The target is a DUF7227 domain-containing protein from Hyphomicrobiales, and the sequence here may be just one domain of it. The binding site spans several loops and nearby pieces of helix and strand, mixing charged side chains with nonpolar patches.

Target sequence: MSIFWGKVDRGEVGGNFDTFVKEVEQLPRRQMWRYAQAGDLPGEGDSIDREQMTRLAKANRGRPVIAFTHKPATVENIETLRQARDLGFSVNLSANNVGHADELVKHGLNVVVVLPTEYAREKEETNTEYRARLNSLPKHTPDGNRIAVCPATYTETNCLQCGACAKSGDRSAIIGFPAHGTKKKQVSQMATASG

The starting design is a helical minibinder of 91 residues: MSLDEKMLEKMKSYLSLMKEVAAKAKEGEKDEYKELIEELYEVQFEMMKDFMDYLIENEDPDLELRNKIFDLKEEIIKEFEEAMKYIEENQ

Structure prediction before any mutation:
Amino acid sequence: MSIFWGKVDRGEVGGNFDTFVKEVEQLPRRQMWRYAQAGDLPGEGDSIDREQMTRLAKANRGRPVIAFTHKPATVENIETLRQARDLGFSVNLSANNVGHADELVKHGLNVVVVLPTEYAREKEETNTEYRARLNSLPKHTPDGNRIAVCPATYTETNCLQCGACAKSGDRSAIIGFPAHGTKKKQVSQMATASG
Amino acid sequence: MSLDEKMLEKMKSYLSLMKEVAAKAKEGEKDEYKELIEELYEVQFEMMKDFMDYLIENEDPDLELRNKIFDLKEEIIKEFEEAMKYIEENQ
Repeated sequence: MSIFWGKVDRGEVGGNFDTFVKEVEQLPRRQMWRYAQAGDLPGEGDSIDREQMTRLAKANRGRPVIAFTHKPATVENIETLRQARDLGFSVNLSANNVGHADELVKHGLNVVVVLPTEYAREKEETNTEYRARLNSLPKHTPDGNRIAVCPATYTETNCLQCGACAKSGDRSAIIGFPAHGTKKKQVSQMATASG
Repeated sequence: MSLDEKMLEKMKSYLSLMKEVAAKAKEGEKDEYKELIEELYEVQFEMMKDFMDYLIENEDPDLELRNKIFDLKEEIIKEFEEAMKYIEENQ
């Protein structure tokens, strides 16, 4: 319990940034956790602080992290995020729709997207029925990029047990989170936080 | 072998491995728990990496086999959770 993702995810690791970085270093290696600090990634306004992001990425080495950002894809931000990715801290760029996702994937970083409601589970659907229906829906964006619906929407697994958003390195698919109507609170929370 | 059949065999191997690590956690001393937790997370992380690759690569799955693969994934995660709970309760 004491080293489980819930404590880190809820800001129990919080405090000033130096203290937070030290707490991340104390996590067991390979322990998955979610970055959920208020204000998005370290930095001011629309800018990611490269030195603080690099310190965080180094402290986190060997640990899968689920992280999202809405910070704009400026040249400087993208360079900072690529450097963090090369250190093993892969931040997902949050897209509002599949067209936006097609723009963001061009930066070579992992992307997540909020999907239209037809991707959401219907109240009476079993997991088996839902998975079959998802298989009949479009699996690619207009530009041909692969979409994988978050497994937490059609299994009994939550996102931190799943780990799909914590993949370090280049993920070849955009992870999709269906807009409201899902039975998974964590999926809805992630979609709300991203959007 | 199809992508579905290959993944099914991988999931069986991951289940066996997770049970092995979980058994070590139940026999371990408290000073071994950090390493054992890391081993448990390692198995889950590697399984999930392969599972996501499978979902991405397999656009036309055999749905019966895919359901079995999902069942194994849930069983592997259950083994993980039980081991983590045991460690937490004995720290």

Every structure and binding effect described here is computed, not measured. Each step applies one or more swaps to the best design so far, called the reference.

The first step changes the binder's tyrosine 41 to glutamate, glutamate 42 to aspartate and phenylalanine 70 to valine. Tyr41 rests against the target's Arg30 and Gln31, Glu42 forms a salt bridge with Arg30, and Phe70 lies against Arg131 and Tyr154. Is the combination harmful or helpful?

Prediction: Harmful, apparently, so the reference stays. The variant cannot be placed reliably on the target. Losing two aromatic rings and shortening an acid may remove useful contact, but no single swap can be blamed.

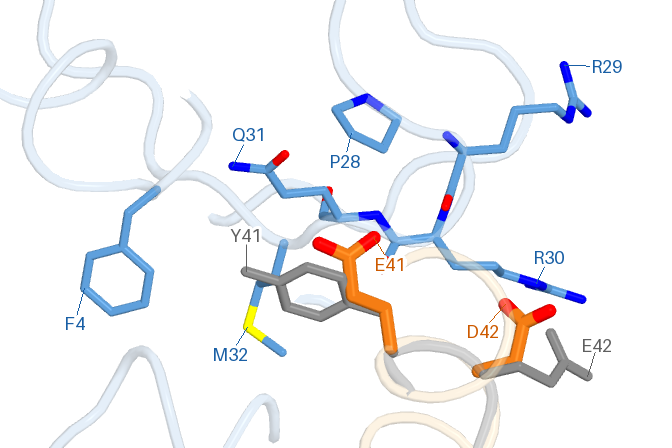
Tyrosine 41 to glutamate and glutamate 42 to aspartate, overlaid on the earlier pose, with old side chains gray, new ones orange and target residues, including Arg30 and Gln31, blue. Here and below, any dashes link polar atoms that lie close in one sampled model; the description keeps to bonds found in a majority of the models.

Binder Ala25, in the first helix, has no lasting contact with the target. Is swapping alanine 25 to valine enhancing, neutral or detrimental for affinity?

Prediction: Neutral, and the swap is dropped. Valine makes no lasting contact either, which probably explains the indifference.

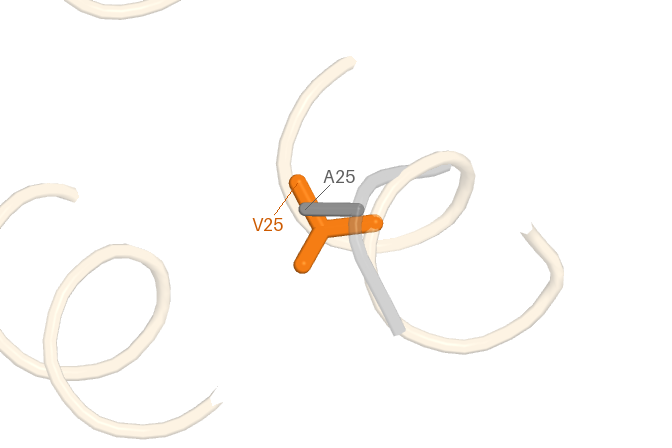
Alanine 25 to valine, with no target residue near enough to draw.

Next come lysine 34 to alanine, glutamate 42 to asparagine and isoleucine 77 to proline. Lys34 has no regular partner on the target, Glu42 pairs with its Arg30, and Ile77 touches its Thr157 and Gln161. Does this variant outperform the reference?

Prediction: No, performance is on par, and the reference stands. Removing a salt bridge and putting proline in a helix would usually be costly. The pose is too uncertain to explain why no penalty appears.

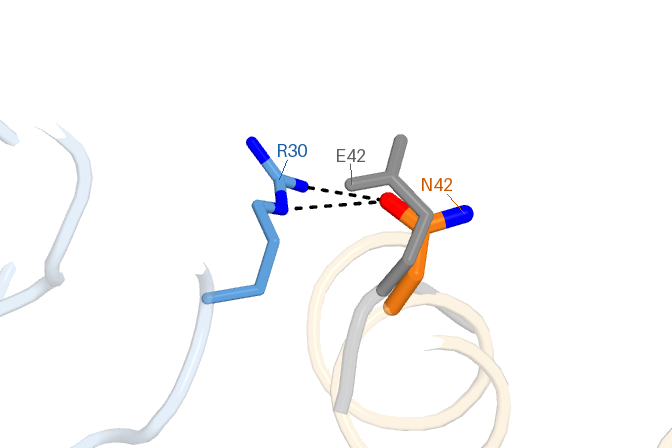
Glutamate 42 to asparagine, beside the target's Arg30.

Early in the binder's third helix, Leu63 leans on the target's Asn135. Which word fits binding after swapping leucine 63 to lysine: stronger or weaker?

Prediction: Weaker, so leucine stays. There is no dependable pose to inspect, though a positive charge may be unwelcome near the target helix that carries Arg131.

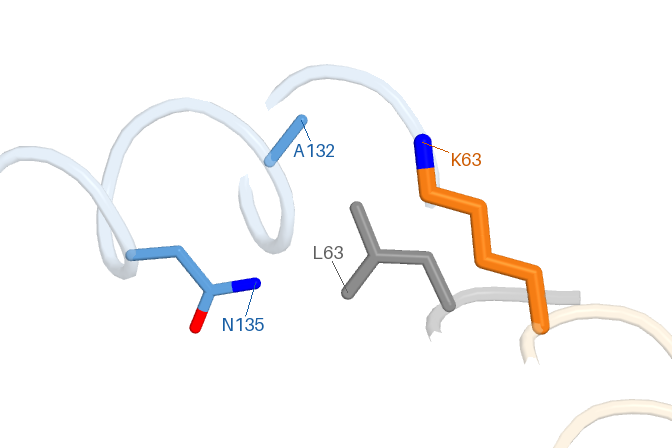
Leucine 63 to lysine, near the target's Ala132 and Asn135.

Further along that binder helix, Glu74 hydrogen-bonds to the backbone of the target's Glu156. Does changing glutamate 74 to threonine damage binding?

Prediction: It doesn't; computed binding is stable, and the reference is unchanged. The shorter threonine only grazes Glu156, suggesting that the hydrogen bond contributes little.

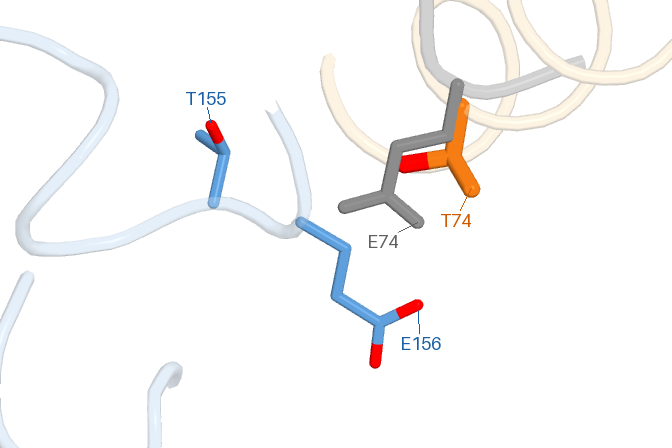
Glutamate 74 to threonine, with the target's Thr155 and Glu156.

Binder Arg66, also in the third helix, donates a hydrogen bond to the backbone of the target's Arg131. Is arginine 66 to glutamine harmful or helpful?

Prediction: Helpful, apparently, and this becomes the reference. Gln66 also hydrogen-bonds to Arg131, plausibly without the repulsion between two positive side chains. The pose shifts, bringing binder Leu55, Ile56 and Glu59 to the target's Tyr154, Ile175 and Lys139, respectively, while binder Tyr41 and Pro61 lose contacts.

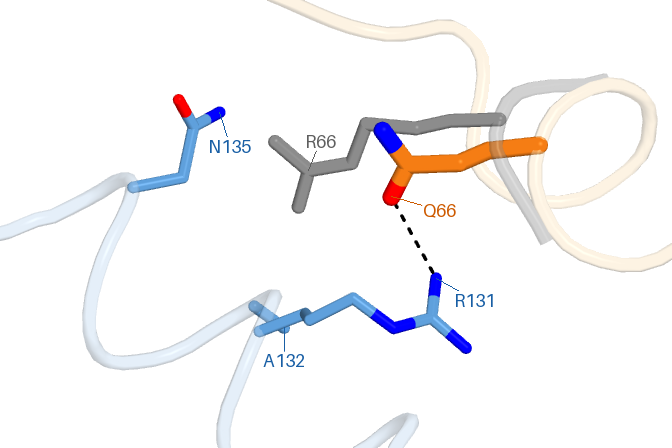
Arginine 66 to glutamine, alongside the target's Arg131, Ala132 and Asn135.

In the binder's second helix, a step combines glutamine 44 to histidine, glutamate 46 to glutamine and leucine 55 to glycine. Of the original residues, only Leu55 consistently meets the target, at Pro151 and Tyr154. Is the effect enhancing, neutral or detrimental?

Prediction: Detrimental, so the set is discarded. His44 reaches the target's Gln161, but neither Gln46 nor Gly55 holds a contact. Glycine is the likeliest culprit, since it removes nonpolar packing and tends to destabilize helices, although it is not tested alone.

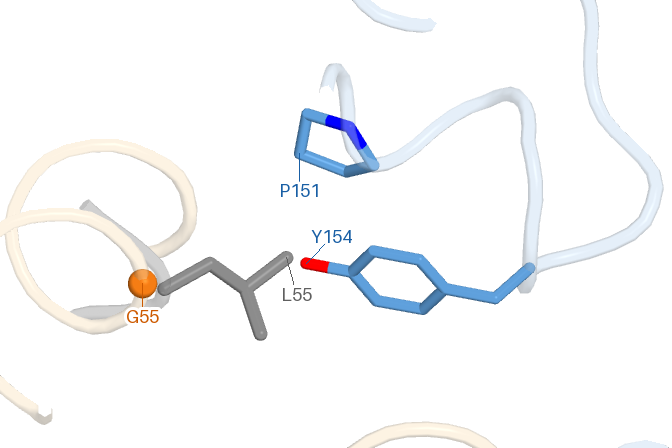
Leucine 55 to glycine, opposite the target's Pro151 and Tyr154.

Back in the third helix, binder Lys73 hydrogen-bonds to the backbone of the target's Thr155. Does the variant with lysine 73 to leucine outperform the reference?

Prediction: It does, and it is carried forward. Leucine settles against Thr155 and the pose moves again. Binder Leu55 gains a backbone hydrogen bond to the target's Arg146, while Gln66 loses its bond to Arg131, among other changes. The benefit may come from this repositioning or from shedding another positive charge.

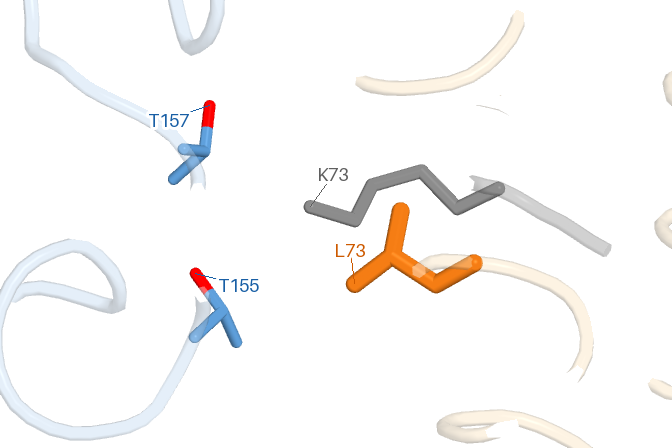
Lysine 73 to leucine, by the target's Thr155 and Thr157.

Now take glutamate 59 to tyrosine, phenylalanine 70 to leucine and glutamate 81 to glutamine. From a binder loop, Glu59 forms a salt bridge with the target's Arg146, hydrogen-bonds to His140 and touches Lys139. Phe70 covers the target's Arg131, Tyr154 and Thr155, while Glu81 just brushes Gln161. Is binding stronger or weaker?

Prediction: Weaker, and none of these is kept. Tyr59 retains only a contact with His140, Leu70 loses Thr155, and Gln81 gains a hydrogen bond to Gln161. The lost polar network at position 59 is a plausible cause, but the swaps cannot be separated.

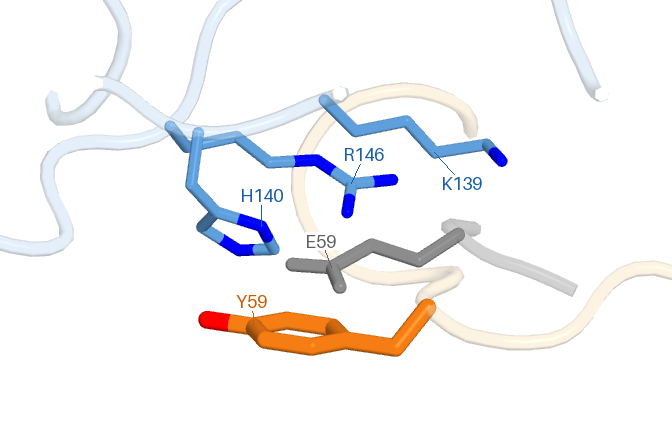
Glutamate 59 to tyrosine, among the target's Lys139, His140 and Arg146.

Binder Ile56, late in the second helix, touches the target's Ala173 and makes a backbone hydrogen bond to Arg146. Does isoleucine 56 to valine damage binding?

Prediction: It doesn't; modelled binding holds steady, and the reference keeps isoleucine. Valine preserves both interactions, so the extra carbon seems dispensable.

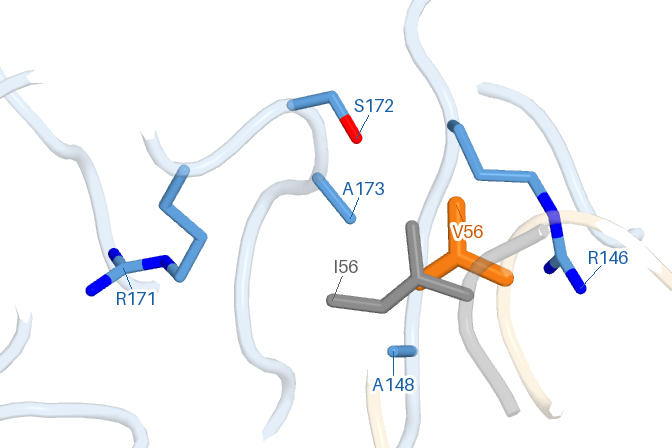
Isoleucine 56 to valine, with target residues including Arg146 and Ala173.

Midway along the same helix, binder Met48 sits against the target's Cys162. Is methionine 48 to leucine harmful or helpful?

Prediction: Neither, apparently, so methionine remains. Leucine covers the same cysteine, and binder Phe51 picks up the target's Pro151. Either nonpolar side chain appears adequate.

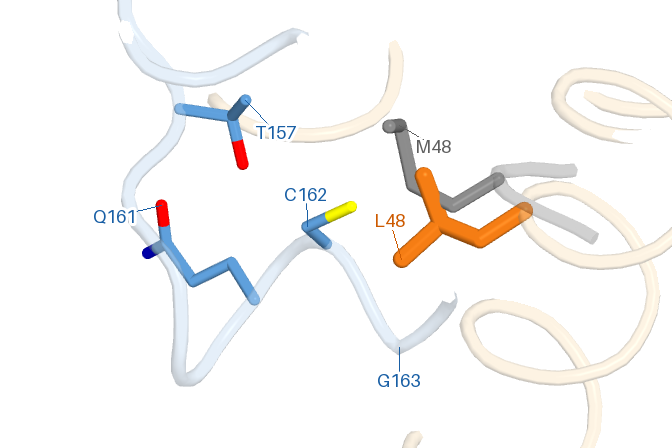
Methionine 48 to leucine, near the target's Gln161, Cys162 and Gly163.

Binder Phe70 still lies across the target's Arg131, Tyr154 and Thr155. Is phenylalanine 70 to isoleucine enhancing, neutral or detrimental?

Prediction: Enhancing, giving a new reference. Isoleucine keeps the same partners. Binder Leu55 and Leu63 gain contacts with the target's Pro151 and Ala132, and Gln66 recovers its bond to Arg131, though Leu73 leaves Thr155. Isoleucine's shape may let its neighbors seat better. Valine and leucine appeared here only alongside other swaps, in variants that fared worse, so we cannot conclude that any smaller residue will do.

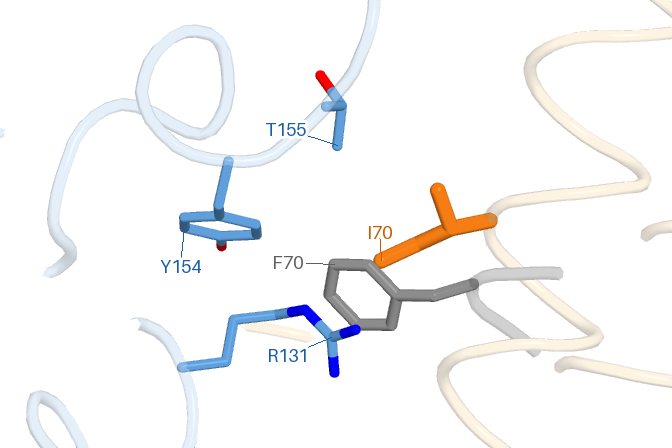
Phenylalanine 70 to isoleucine, against the target's Arg131, Tyr154 and Thr155.

Another step joins glutamine 44 to histidine, phenylalanine 45 to tyrosine and asparagine 67 to aspartate. Gln44 skims the target's Leu160 and Gln161, Phe45 rests on its Met32 and Pro64, and Asn67 hydrogen-bonds to its Thr128 and Arg131. Does this variant outperform the reference?

Prediction: Yes, and all three swaps are adopted. His44 hydrogen-bonds to the backbone of Gln161. Tyr45 keeps the ring's packing and adds hydrogen bonds to the backbone of the target's Arg30 and Met32. Asp67 holds Thr128 and forms a salt bridge with Arg131. Each looks useful, but none can claim the credit alone, and His44 also appeared in a discarded variant.

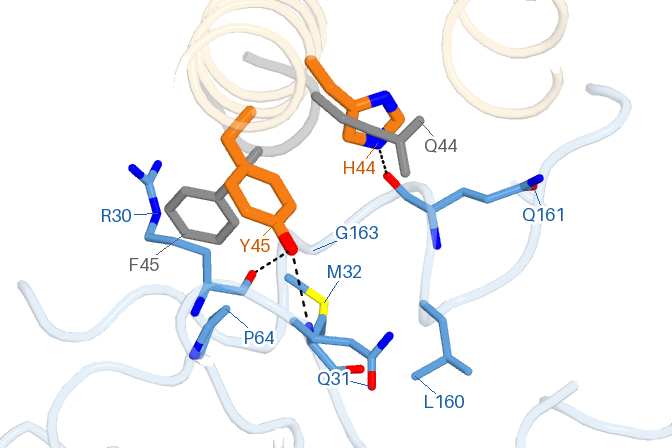
Phenylalanine 45 to tyrosine and glutamine 44 to histidine, with target residues including Arg30, Met32, Pro64 and Gln161.

Binder Lys26, in the first helix, makes no persistent contact with the target. After lysine 26 to arginine, is binding stronger or weaker?

Prediction: Neither; it is about equal, and lysine stays. Arginine keeps the charge and likewise finds no partner, so presumably little changes.

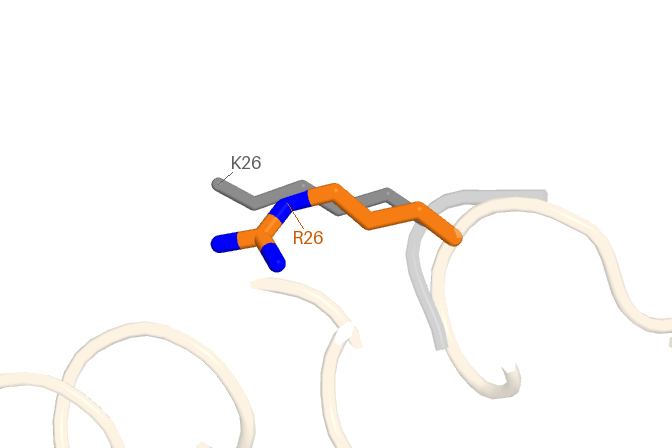
Lysine 26 to arginine, with no target residue close enough to show.

In the second helix, binder Met52 touches the target's Pro151, Cys162 and Ala164. Does methionine 52 to isoleucine damage binding?

Prediction: It doesn't; expected binding is similar, and the swap is not retained. Isoleucine loses Pro151 but keeps Cys162 and Ala164, which seems sufficient.

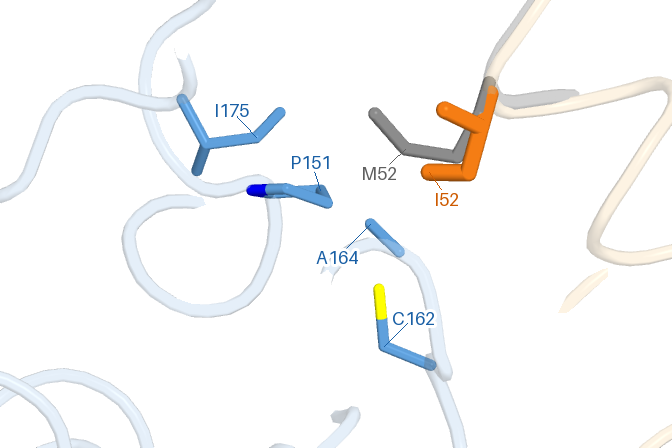
Methionine 52 to isoleucine, facing the target's Pro151, Cys162, Ala164 and Ile175.

The best design carries His44, Tyr45, Gln66, Asp67, Ile70 and Leu73. It is predicted to bind far better than the starting design, with a confidently modelled interface.

Final sequence: MSLDEKMLEKMKSYLSLMKEVAAKAKEGEKDEYKELIEELYEVHYEMMKDFMDYLIENEDPDLELQDKIIDLLEEIIKEFEEAMKYIEENQ

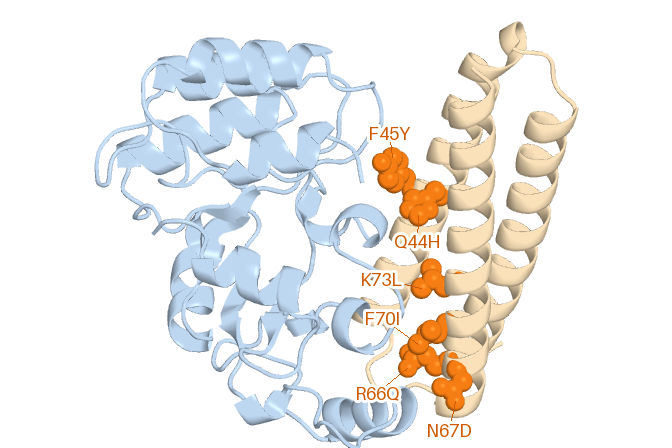
The final complex, with the target pale blue, the binder pale orange and side chains that differ from the start as orange spheres.

For this target, the predictions favor an interface built from the binder's second and third helices and the loop between them. Its center is nonpolar: positions 48, 52, 55 and 56 cover the target's Pro151, Cys162, Ala164 and Ala173, and conservative swaps are tolerated at 48, 52 and 56. Single swaps give the clearest support to neutral, polar glutamine at 66, isoleucine at 70 and leucine at 73.

Around that center, the favored design sets acids against the target's arginines: Glu38 and Glu42 at Arg30, Glu59 at Arg146, and Asp67 at Arg131. Binder His44 and Tyr45 add hydrogen bonds to the target's backbone, though their benefit is seen only together with Asp67. The predictions argue against lysine at 63 or 73 and arginine at 66. More tentatively, because the evidence comes from combined swaps, they disfavor glycine at 55, losing the acid at 59 and replacing the ring at 41 with glutamate.